Researcher: The binder covers a patch of loops and helices on 7-carboxy-7-deazaguanine synthase (QueE) from Hyperthermus butylicus, where nonpolar side chains lie among charged ones.

The target is: MSRSARRKTSALNTVLRVVEVFASIQGEGPFTGTYSVFVRLAGCNLRCPFCDTRYAWSLEAGKPLGVEELVEEIARYEPSLVVITGGEPLLQRHPLNSLVEGLESLGLRVQLETNGILPAPARDEQLWRVYHVVSPKDVPVRVPGAKLHPSWVDYARATGRAWFKFLVANEQHVREVAEYVAKLGIPRSRVYIMPLTPEKLDMKELLELHSRIASLAVKWRLNFSPRLHLLVQLP

The starting minibinder, of 99 residues, is: SEFLRLAKIYQRAAERALREGDYEKAVYYLYLVAELALEKGDLELAIEYLEKAAEIAQRANLRELEARVYELLARVYEALGDKEKAEEYRRKAEEIREG

Folding the sequences together gives this model.
């Protein structure tokens, strides 16, 4: 009996609420430039004023898809990376662990995007073995209720599978990020700053923001995350 | 200048948000313009944008953002040496945080 057949049977009744599935390039963080399939899960525990994916906030925005069916759909793209995003994917933690199990049984690499409010994976979760890009919203952007769960720092230290990505608009924000990560003991090699990017910017504006924030990253000895998909006009 | 170009980006984003009736986004971007102005040392410009942000936040009942705007106004008036206004805005922010 193949692993694929057994996983299909075990995941038969597990359902995720999915907003969209599409192929693109990972435009942000440590895996920038990777051919990826994005799985956007419905539901979010934040209402960031600058959010560019507000259509994923409500759980009702997602279509119910069986995990087995979703694994098959993703596999047809032959991705180099599967990016699970949302909303906040950890709101659907139980079926998400089933999805990860199915994807890993096919040898597919998985990266989760999370705002870090909910706890990091436990050792017995399938999510323990995947990559995580954690985007705290408490500092510097100070979204109410966005406190980073301390387990993410412990998880990053224990596994080396988590990176921290911060939206910044100016140097004061970068200073705050530097102080925050130093206080938490997060090494600079795990920290990315990314331009806080309004919707509907033209290319000149996009390059201006990227240039400024990249210059600040060099000055403060932090990693820079682009929004590469915006620069190359991909979803 | 680089400051003016960046401030213009967020200013235009705020104007777009206002036209769309997204007052939370509008206040947030005006706050960012003011932070850029303060970073450059243009305290008058910072106050201009923060007073606009405060008015919108108050009218739209955006209590958390209103408190943040008052906190930044207090910092700007402190930098101006106006201790009375700085304390006034600190009190306003505290009243929102306590209520």
């Amino acid at each position: 009996m193949s692993r694929s057949a057994r996983r299909k049977t075990s995941a038969l009744n597990t359902v995720l609420r999915v907003v969209e599935v599409f192929a693109s390039i990972q435009g942000e963080g440590p895996f920038t430039g990777t051919y990826s399939v994005f799985v956007r899960l419905a539901g979010c525990n934040l209402r960031c004023p600058f959010c560019d994916t507000r259509y994923a906030w409500s759980l009702e925005a997602g279509k119910p898809l069986g995990v087995e069916e979703l694994v098959e759909e993703i596999a047809r793209y032959e991705p180099s990376l599967v990016v699970i995003t949302g909303g906040e994917p950890l709101l659907q933690r139980h079926p998400l662990n089933s999805l990860v199990e199915g994807l890993e049984s096919l040898g597919l690499r998985v990266q989760l995007e999370t705002n870090g409010i909910l706890p990091a994976p436990a050792r017995d979760e399938q999510l323990w073995r995947v990559y995580h890009v954690v985007s705290p919203k408490d500092v510097p952007v100070r979204v109410p209720g966005a406190k980073l769960h301390p387990s993410w720092v412990d998880y990053a230290r224990a596994t080396g599978r988590a990176w921290f990505k911060f939206l910044v608009a100016n140097e004061q924000h970068v200073r705050e990020v530097a102080e925050y990560v130093a206080k938490l003991g997060i090494p600079r090699s795990r920290v990315y700053i990314m331009p806080l990017t309004p919707e509907k910017l033209d290319m000149k504006e996009l390059l201006e923001l990227h240039s400024r924030i990249a210059s600040l990253a060099v000055k403060w000895r932090l990693n820079f995350s682009p929004r590469l998909h915006l620069l190359v006009q991909l979803p | 200048s680089e400051f003016l170009r960046l401030a213009k980006i967020y200013q235009r984003a705020a104007e777009r948000a206002l036209r769309e009736g997204d007052y939370e986004k509008a206040v947030y971007y005006l706050y960012l313009v003011a932070e850029l102005a303060l970073e450059k040392g243009d305290l008058e410009l910072a106050i201009e944008y923060l007073e606009k942000a405060a008015e919108i936040a108050q009218r739209a009942n955006l209590r958390e953002l209103e408190a943040r705007v008052y906190e930044l106004l207090a910092r700007v008036y402190e930098a101006l040496g106006d201790k009375e206004k700085a304390e006034e805005y600190r009190r306003k922010a505290e009243e929102i945080r306590e209520g």

Modeller: Binder helix 1 lies along the target from L196 to R212, helix 2 reaches target P49, F50 and A169, and helix 4 meets the loop around target R142. All structures and binding changes here are computed rather than measured.

Researcher: What's the likely effect of R5K/E20K?

Modeller: Likely a slight gain, making this the reference, the design to beat. In helix 1, K5 still touches target E208 but loses arginine's salt bridge. K20 gives up glutamate's bridge to target K200 and only grazes it. These losses don't explain the gain.

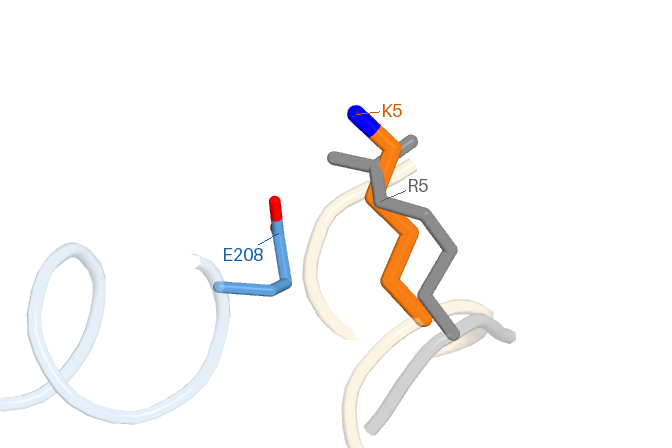
R5K beside target E208, with the old side chain gray, the new one orange and target residues blue. Here and below, any dashes link polar atoms that lie close in one sampled model; the text follows the consensus of the predictions, so the two can differ.

Researcher: Explain briefly how L32F changes binding.

Modeller: It leaves predicted binding as is, so L32 stays. In helix 2, phenylalanine keeps leucine's contacts with target A169 and L196 and adds F50, V141 and H173. Contacts shift elsewhere too, and the larger ring brings no net benefit.

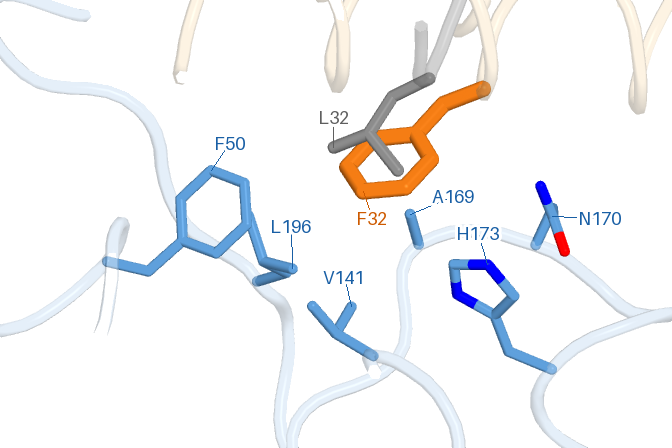
L32F among target F50, V141, A169, H173 and L196.

Researcher: Suppose K5R/A67E were introduced. What would happen?

Modeller: Probably little change, and the reference stands. R5 recovers the salt bridge to target E208, while position 67, in helix 4, makes no lasting target contact with either side chain.

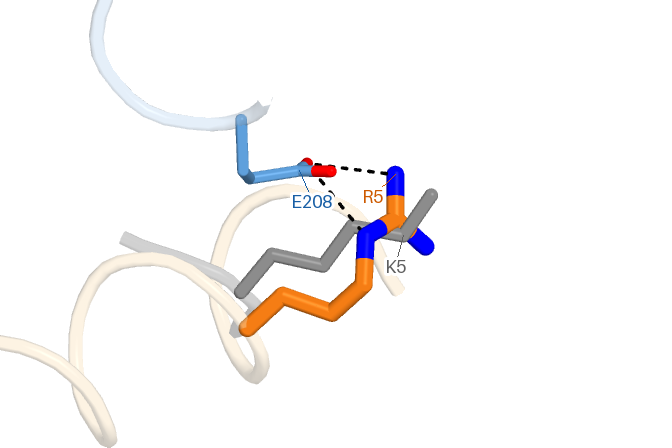
K5R beside target E208.

Researcher: What happens to affinity with K5R/R68Y?

Modeller: Predicted affinity holds steady, so neither substitution is kept. In helix 4, R68 hydrogen-bonds to the backbone of target V141 and R142. Tyrosine keeps only the R142 bond, but also rests against that residue. R5 again pairs with target E208.

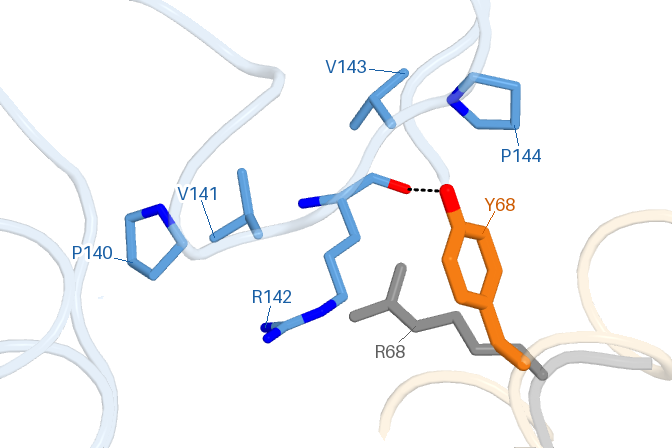
R68Y by the target loop from P140 to P144.

Researcher: True or false: K5R/V27I/L38E strengthens binding.

Modeller: False; modelled binding gets weaker, and the variant is dropped. R5 regains its bridge, and helix 2 positions 27 and 38 have no steady target contact before or after. However, binder E24 and K25 lose contacts with target R54, and binder R68 loses its bond to target V141. Helix 2 may settle differently.

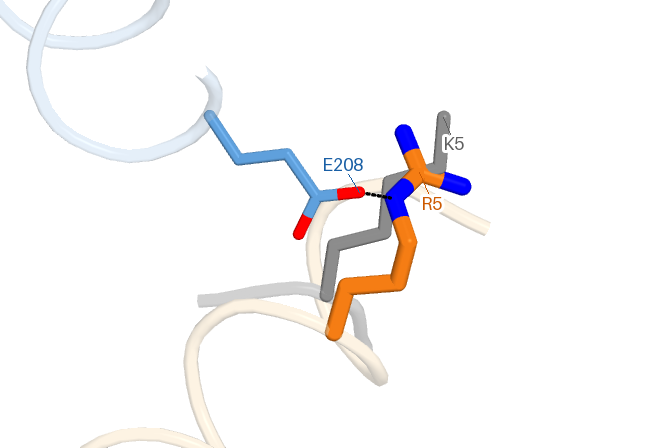
K5R next to target E208.

Researcher: What's the likely effect of L38E/R68L?

Modeller: Likely a gain in binding, and this becomes the reference. Binder E38 stays off the interface. L68 trades arginine's backbone hydrogen bonds for packing against target R142, while binder Y28 regains a bond to the target V141 backbone. Removing a positive charge beside R142 may help, though the substitutions arrive together.

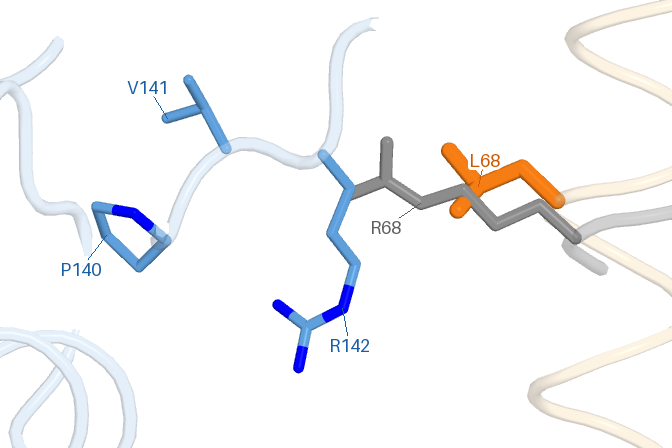
R68L beside target P140, V141 and R142.

Researcher: How does K5R/L18R/E24D/E38L change binding?

Modeller: Predicted binding stays level, so nothing carries forward. In helix 2, the shorter D24 preserves glutamate's contact with target P49 and salt bridge to target R54, though binder D22 loses its own bridge there. R5 pairs with target E208; binder positions 18, in helix 1, and 38 remain uninvolved.

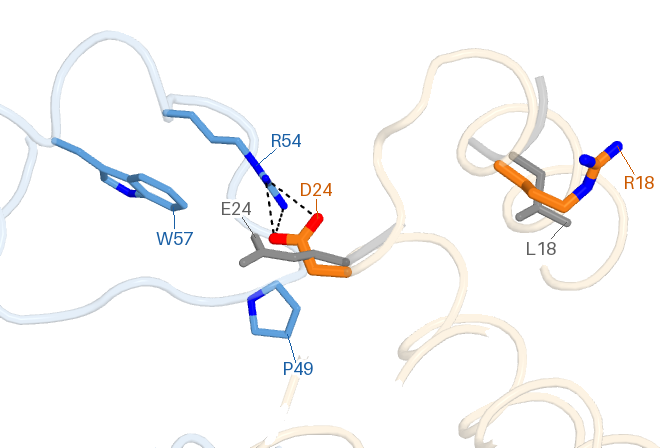
E24D and L18R, with target P49, R54 and W57.

Researcher: Suppose the binder carried F3M/K5R/E38L. What then?

Modeller: Probably little change, leaving the reference in place. Neither position 3, in helix 1, nor 38 engages the target steadily. Salt bridges form from R5 to target E208 and from K20 to target E199, without evident benefit, perhaps because water competes for these charges.

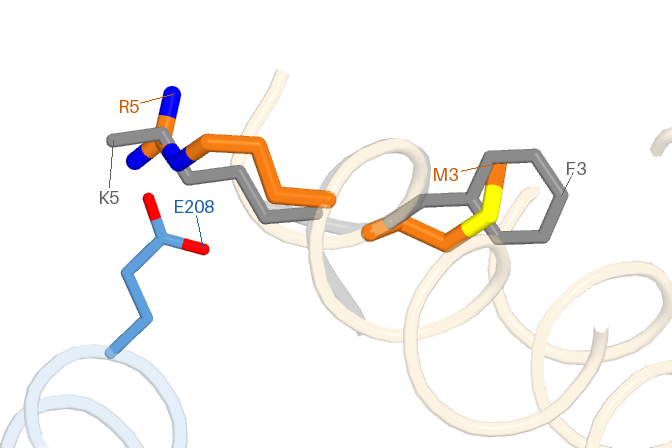
K5R and F3M, with target E208.

Researcher: What happens to affinity with F3M/K5R/L6I?

Modeller: Computed affinity holds steady, and so does the reference. In helix 1, I6 sits against target L209 and R212 as leucine does, consistent with their similar size and nonpolar character. Binder M3 stays uninvolved and R5 restores its bridge.

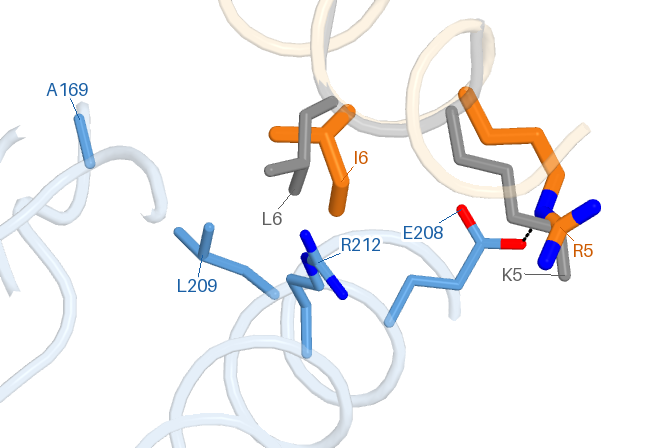
L6I and K5R, with target A169, E208, L209 and R212.

Researcher: True or false: F3M/K5R/L6I/E24D/E71D strengthens binding.

Modeller: True, predicted binding improves slightly, giving a new reference. Binder M3 brushes target R212, R5 bridges to target E208, I6 extends its packing to that glutamate, and Y10 picks up target L209. Binder D24 retains target P49 and R54, while position 71, in helix 4, has no steady contact either way. Only E24D/E71D separates this from the previous variant, so the shorter acids may help here, but their shares are unresolved.

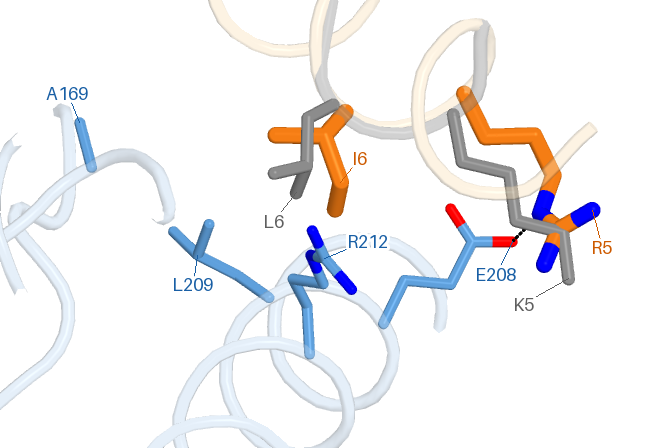
L6I and K5R near target A169, E208, L209 and R212.

Researcher: What's the likely effect of Y28V?

Modeller: Likely a loss in binding, so Y28 stays. Valine at this helix 2 position still touches target P49 and F50, but cannot supply tyrosine's hydrogen bond to the target V141 backbone. Losing the ring's reach and its hydroxyl plausibly loosens the fit; binder E2 also loses its bridge to target R212.

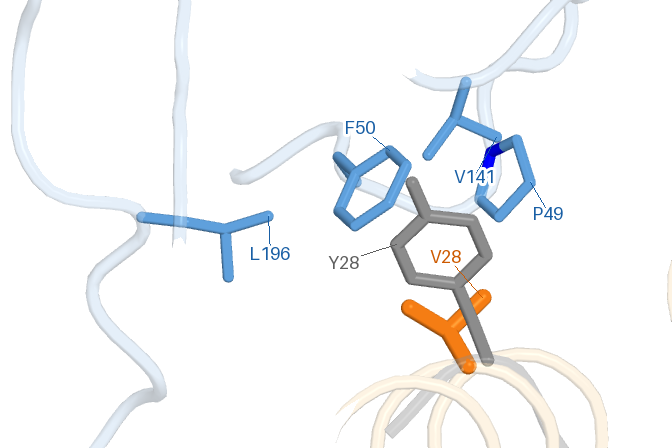
Y28V among target P49, F50, V141 and L196.

Researcher: Explain briefly how E38L alone changes binding.

Modeller: It leaves expected binding as is, and E38 remains. Neither side chain holds a target contact. By inference, R68L mattered more than L38E in their joint gain, and V27I is a suspect in the earlier loss, though neither appears alone.

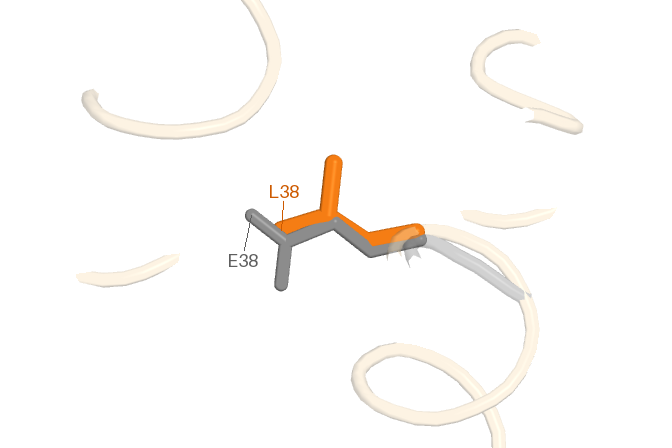
E38L, with no target residue close enough to draw.

Researcher: Suppose M3F/L18M/E64Q were introduced. How would binding respond?

Modeller: Probably hardly at all, and the reference stands. In helix 4, Q64 rests on target P144 just as glutamate does, suggesting that this contact needs no charge. F3 loses methionine's glancing touch on target R212, and binder position 18 stays off the interface.

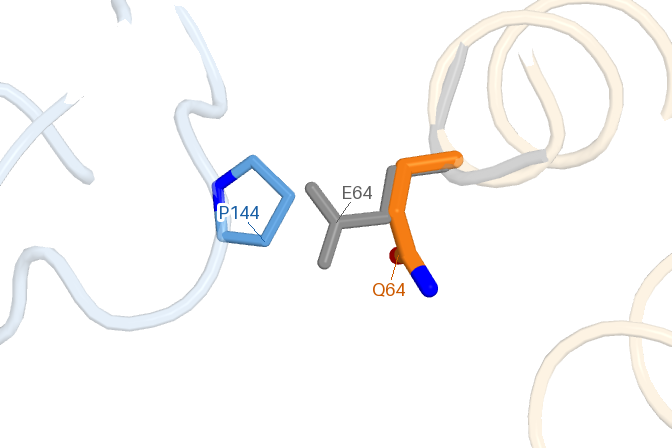
E64Q beside target P144.

Researcher: What happens to affinity when L18K is introduced?

Modeller: Predicted affinity holds steady, so L18 is retained. Neither leucine nor lysine contacts the target steadily, which may be why the added charge is tolerated.

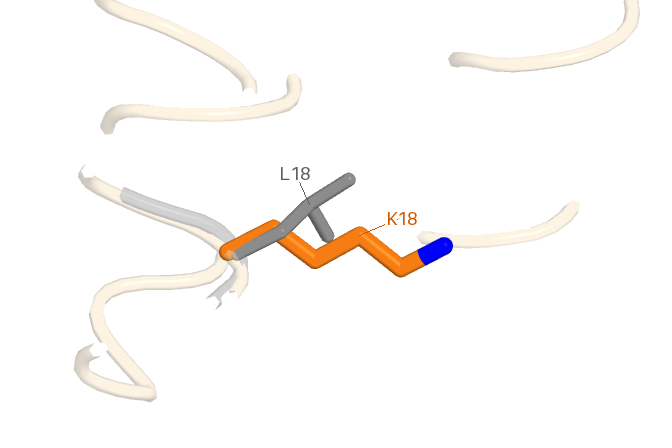
L18K, with no target residue near enough to show.

Researcher: Which design comes out best overall?

Modeller: The one carrying F3M/L6I/E20K/E24D/L38E/R68L/E71D, with R5 restored. It is predicted to bind far better than the start, with a confidently modelled interface.

Its sequence is: SEMLRIAKIYQRAAERALRKGDYDKAVYYLYLVAELAEEKGDLELAIEYLEKAAEIAQRANLRELEALVYDLLARVYEALGDKEKAEEYRRKAEEIREG

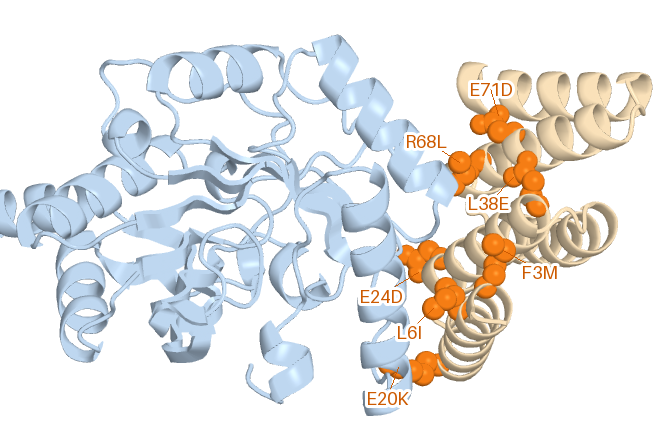
The final complex, with the target pale blue, the binder pale orange and side chains that differ from the start as orange spheres.

Researcher: What does this target want from a binder?

Modeller: The predictions favor a largely nonpolar center: binder I6 and I9 against target L209 and L201, Y10 and Y29 on target P198, and L32 on target A169 and L196. The clearest single-substitution evidence supports tyrosine at binder 28, spanning target P49, F50 and the V141 backbone. Leucine at binder 68 appears to suit target R142.

Around these, the favored design places acids at 2 and 24 opposite target R212 and R54, and bases at 5, 12 and 20 opposite target E208, E205 and E199, although an added salt bridge is no guarantee of a gain. The predictions argue against shrinking binder Y28 to valine, suggest caution with V27I, and offer little reward for enlarging L32 or varying positions 18 and 38.